Side-chain preferences of a minibinder against a MobA/MobL family protein

A phenylalanine sits in a loop of the target, a MobA/MobL family protein from the Terrabacteria group, with a tyrosine, several histidines and many basic residues making up much of the surrounding site. An 80-residue minibinder lays two helices across this surface. All structures and binding effects described here are computed, and none has been measured.

Target sequence: MAIYHLCIKIISRGKGKSAVAASTYRSGEKIKNEYDGIVHDFTRKGGIAHTEILLPQNAPQEFVNRSVLWNSVEKIEKSKNSQLAREIEVALPKELDREKQIELIREYVKENFVKVGMCADIALHDKNDGNPHCHILLTMRPLNEDTTWGAKSKKEYIIDENGEKVKLRNGNYKTRKINTTDWNEQEKAEHWRKSMGRHYKQIS

Starting binder sequence: QLLYDFEDDTTEDDLDNDFQRELEELAANHKEMLAEEAKENGGKPDPAIAALFKRIYNRKKAVLRAEHKQMKKEWRMIFQ

The first mutant carries I49E, in the binder's second helix, where isoleucine rests against target F42 and R44. The model estimates that the mutation greatly diminishes binding. No reliable bound pose emerges, perhaps because a carboxylate is costly to bury beside a phenyl ring, even with an arginine nearby.

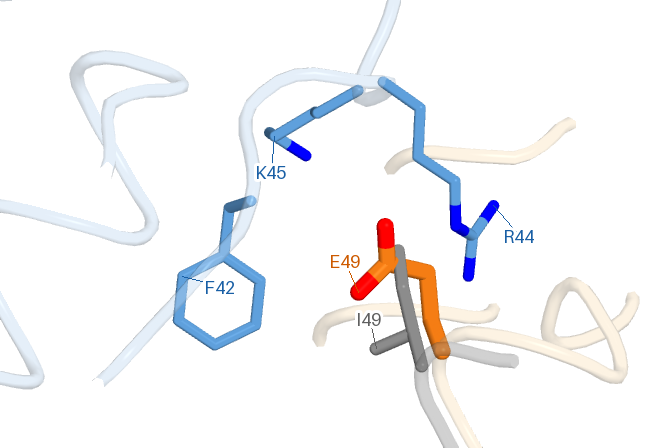
I49E beside target F42, R44 and K45, with the old side chain gray, the new one orange and target residues blue. In every panel, a dashed line is a polar contact in that particular model; the description keeps to bonds found in a majority of the models.

N29V, in the first helix, replaces an asparagine that hydrogen-bonds to target K17 and the backbone of G16. The change decreases predicted affinity. Valine lies against target K15 and K17, but its side chain cannot form hydrogen bonds, which probably accounts for the loss.

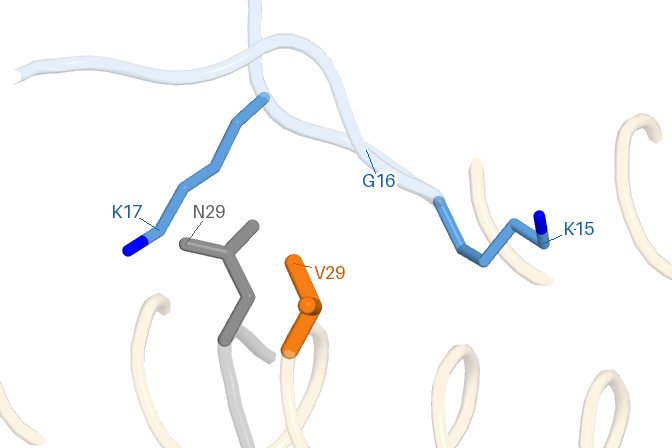
N29V with target K15, G16 and K17.

I56Y alters a second-helix residue that meets the target strand residues I38 and H40. This mutant is predicted to associate more readily than the starting design, and I56Y is carried forward. Tyrosine keeps both partners, and its broad ring may cover them more fully. Elsewhere, binder E37 gains a salt bridge to target K45 and binder N41 a hydrogen bond to target K127, while binder R59 and K60 lose bonds to the target backbone.

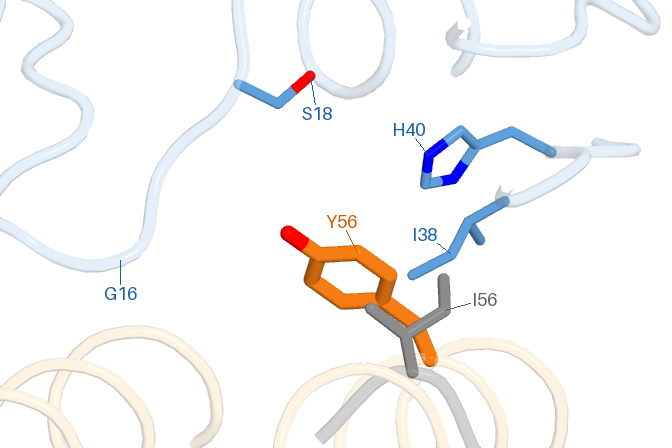
I56Y with target G16, S18, I38 and H40.

I49E is tried again on this new background, where the isoleucine leans on target K45. Predicted binding is much weaker. Glutamate only grazes target F42 and K45 and forms no salt bridge, suggesting that this position needs nonpolar bulk despite its basic neighbours.

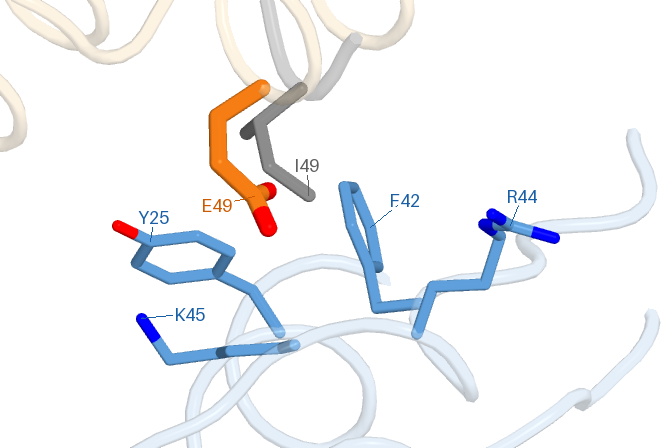
I49E with target Y25, F42, R44 and K45.

F53Y adds a hydroxyl to a second-helix ring nestled against target Y25 and F42. In this mutant the modelled interaction is greatly weakened. Both ring contacts persist, although binder E37 loses its salt bridge to target K45. The contacts hardly explain so large an effect; possibly the hydroxyl has neither room nor a polar partner.

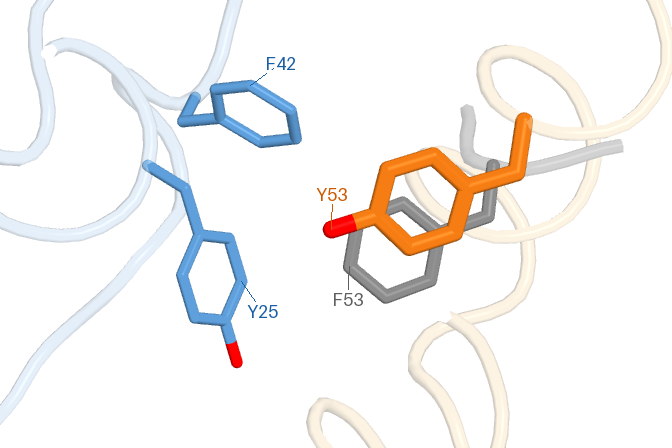
F53Y with target Y25 and F42.

E32M removes a first-helix carboxylate that pairs with both K9 and K17 of the target. By the model's estimate, binding falls sharply. Methionine merely brushes K17, and the likely cause is that a neutral side chain can replace neither salt bridge.

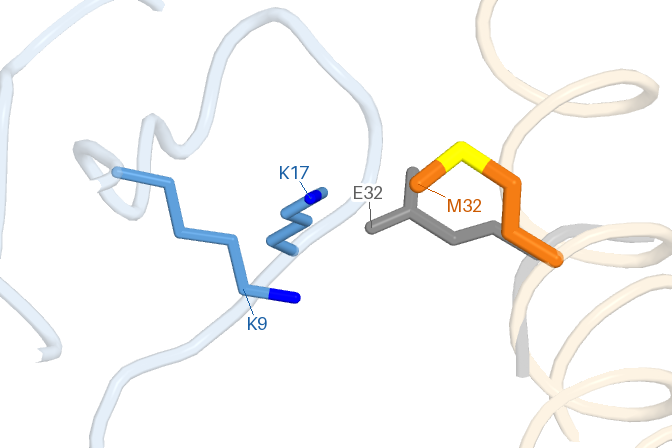
E32M with target K9 and K17.

F53S exchanges the ring lying against target Y25 and F42 for a small polar group. The change greatly decreases the binder's predicted affinity. Serine makes no lasting contact with the target and presumably leaves the two aromatic residues uncovered.

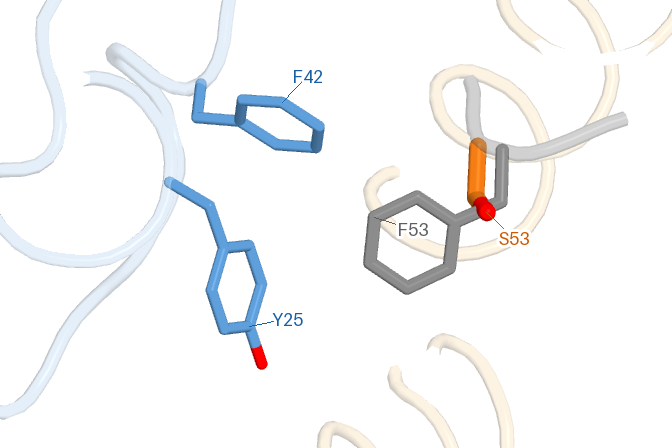
F53S with target Y25 and F42.

Y56Q puts a flexible amide in place of the ring that covers target I38 and H40. The mutant is expected to associate far less readily than the best design so far. Glutamine hydrogen-bonds to H40, and binder R59 and K60 regain their bonds to the target backbone, though K60 loses a salt bridge to target D36. The added polar contacts apparently cannot repay the lost packing.

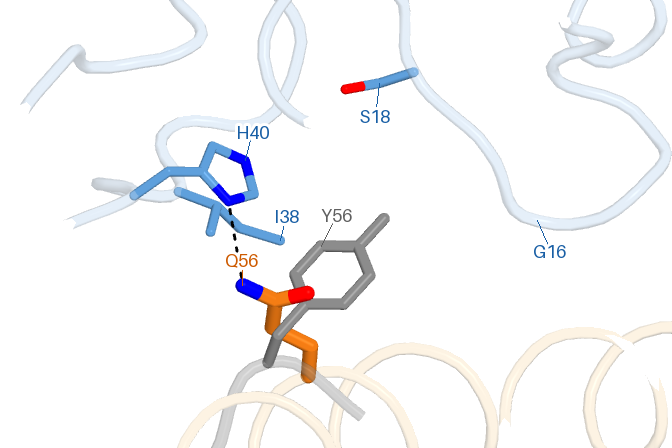
Y56Q with target G16, S18, I38 and H40.

L52Y enlarges a second-helix leucine that touches target F42. Computed binding after the mutation is weaker. Tyrosine retains that contact and adds hydrogen bonds to target H40 and the backbone of V39, but binder E37 and I49 both lose their hold on target K45. Accommodating the larger ring may disturb the neighbouring interface.

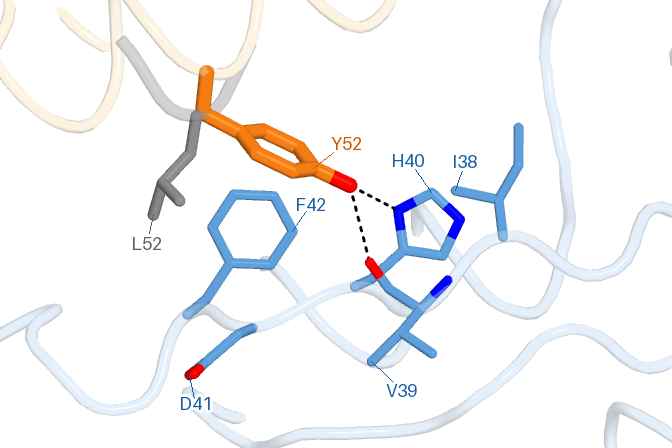
L52Y with target I38, V39, H40, D41 and F42.

N29Q lengthens by one methylene the amide that sits against target G16 and hydrogen-bonds to its backbone and to K17. The predicted interaction is severely weakened. Glutamine rests on K17 but makes neither bond. Taken with N29V, this suggests that the target loop requires both a polar group and the reach of asparagine.

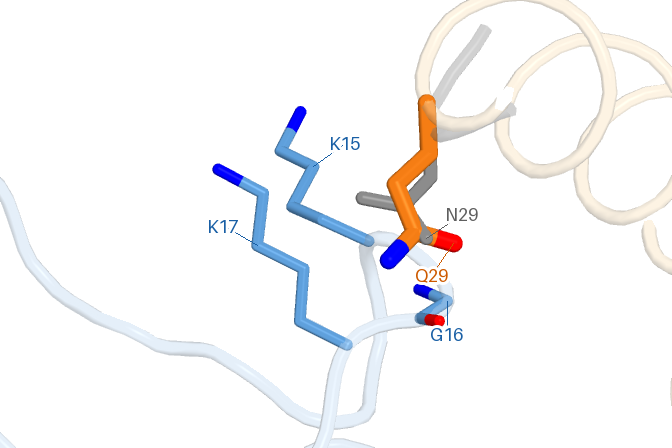
N29Q with target K15, G16 and K17.

E40R reverses the charge of a first-helix glutamate that forms a salt bridge with target K45 and hydrogen bonds with target H125, H133 and H135. The model estimates a large loss of binding. Arginine gives up the histidine network and brings positive charge close to target K45 and K127, so repulsion probably compounds the missing bonds.

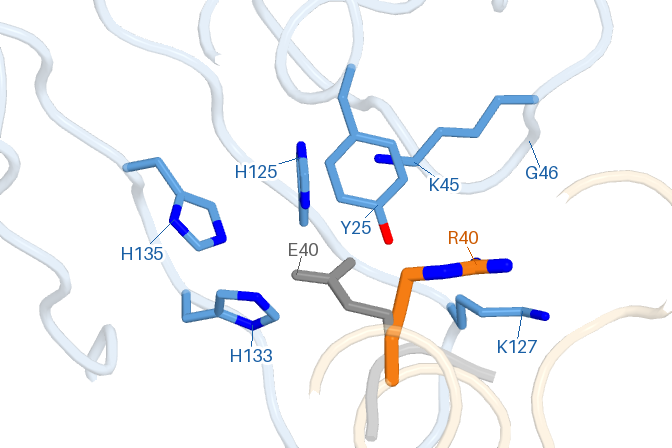
E40R with target K45, H125, K127, H133 and H135.

F53R introduces a long, charged side chain where phenylalanine meets target Y25 and F42. The change lowers predicted affinity steeply, and the model cannot place the binder with confidence. Together with the tyrosine and serine mutants, it points to a need for a wholly nonpolar side chain of about phenylalanine's size.

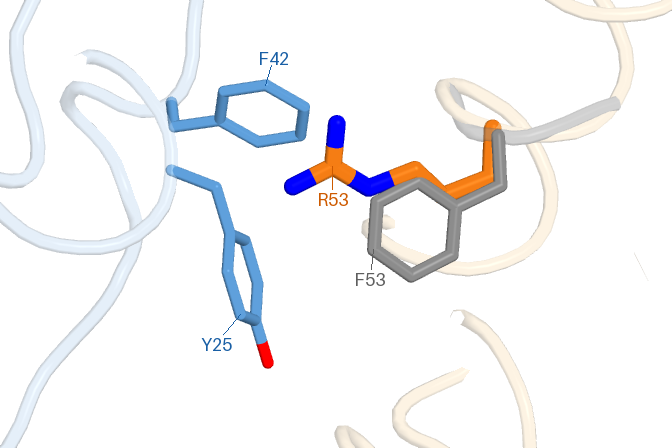
F53R laid onto the earlier design's pose, with target Y25 and F42.

E25A shortens a first-helix glutamate that lies along target K15 and forms a salt bridge with it. The mutant is predicted to associate more readily than the best design so far, and E25A is carried forward with I56Y. Alanine still touches K15, and no new contact explains the gain. An exposed salt bridge is often worth little, however, and alanine's strong helical preference may steady the binder.

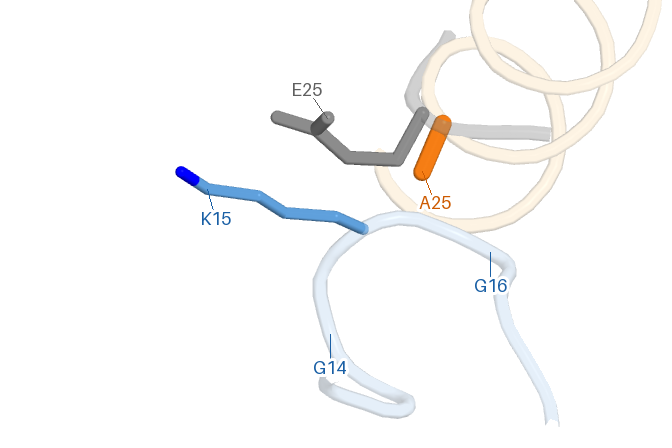
E25A with target G14, K15 and G16.

R59A trims a second-helix arginine that by now only skims target G37 and I38. Predicted binding is about the same, and the mutation is not kept. Alanine remains in marginal contact with I38, consistent with a position that contributes little.

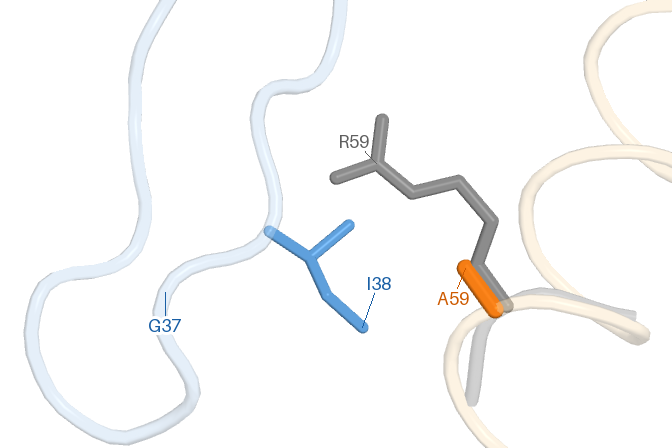
R59A with target G37 and I38.

Y56M substitutes a flexible nonpolar chain for the ring on target I38 and H40. In this mutant the computed interaction is weakened. Methionine holds only H40, and binder K60 trades its salt bridge with target D36 for a hydrogen bond to the backbone of target G16. As with isoleucine and glutamine, the likely shortcoming is the lack of a broad, flat face.

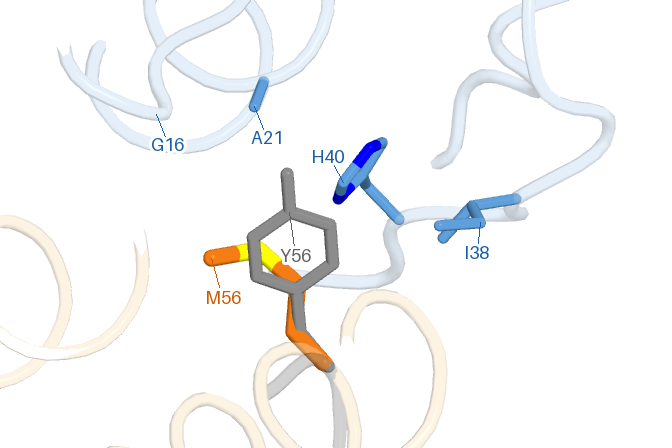
Y56M with target G16, A21, I38 and H40.

A48E places an acid in the second helix, where alanine makes glancing contact with target R44. The model estimates essentially no change in binding, so alanine stays. Glutamate engages R44 no more closely and probably remains mostly in solvent, unlike the same residue at binder position 49.

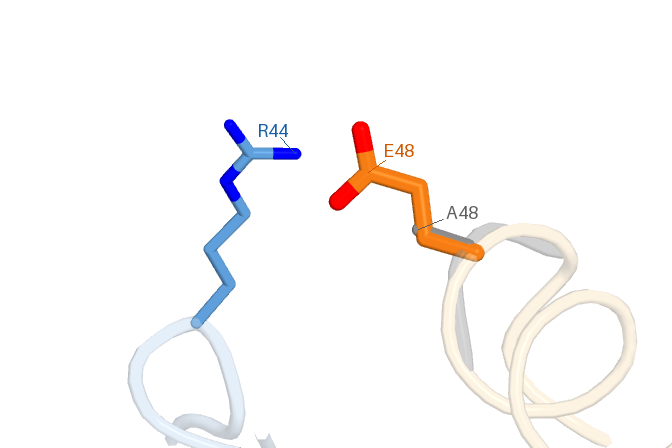
A48E with target R44.

E32P puts proline into the first helix in place of the glutamate bridging target K9 and K17. The change greatly decreases predicted affinity. Proline finds no stable partner and the binder shifts on the target, with binder N29 losing its bond to target K17, and binder E40 and Y56 their packing against target H125 and I38, respectively. Distortion of the helix may add to the loss of charge already seen with methionine.

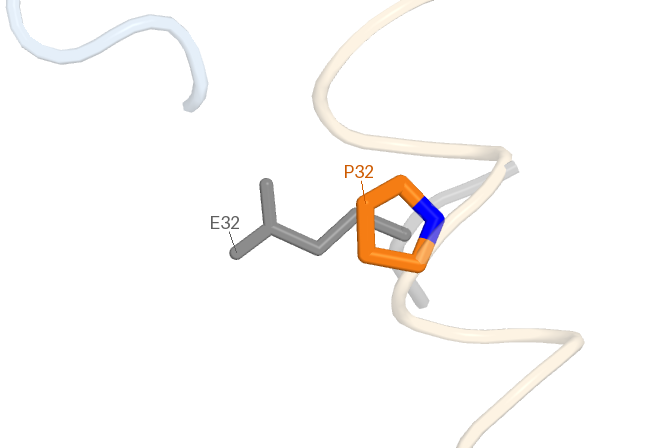
E32P, with the old binder laid onto the new pose and no target residue near enough to draw.

The best design overall carries I56Y and E25A. Its predicted binding ranks far above that of the starting design, and its interface is modelled with confidence.

Final binder sequence: QLLYDFEDDTTEDDLDNDFQRELEALAANHKEMLAEEAKENGGKPDPAIAALFKRYYNRKKAVLRAEHKQMKKEWRMIFQ

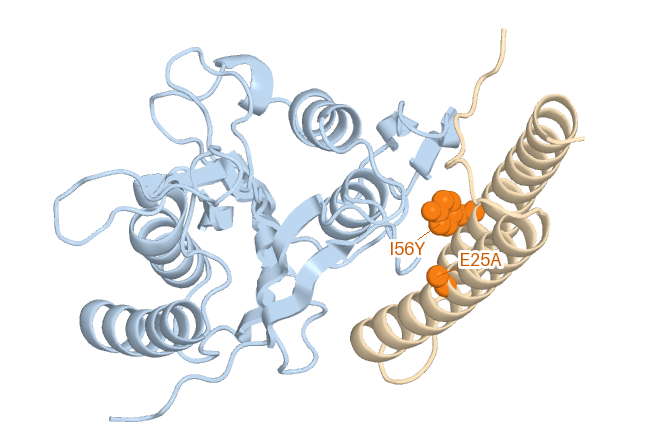
The whole final complex, with the target pale blue, the binder pale orange and the side chains changed by E25A and I56Y as orange spheres.

Against this target, the predictions favor a largely nonpolar face on the binder's second helix. Binder I49 and L52 supply aliphatic side chains around target F42, binder F53 sets an unsubstituted ring against target Y25 and F42, and binder Y56 spreads an aromatic face over target I38 and H40. On the first helix they favor precisely placed polar groups: a short amide at position 29 for target G16 and K17, an acid at 32 for target K9 and K17, and another at 40 for target K45 and the histidine cluster. Alanine is preferred to glutamate at binder position 25, while positions 48 and 59 tolerate the substitutions tried.

The predictions disfavor negative charge at binder position 49, added polarity at 53, a larger ring at 52 and loss of the ring at 56. They also weigh against a longer or nonpolar side chain at 29, a neutral residue or helix breaker at 32, and positive charge at 40. In these models, extra hydrogen bonds are a poor trade when they come at the expense of existing packing.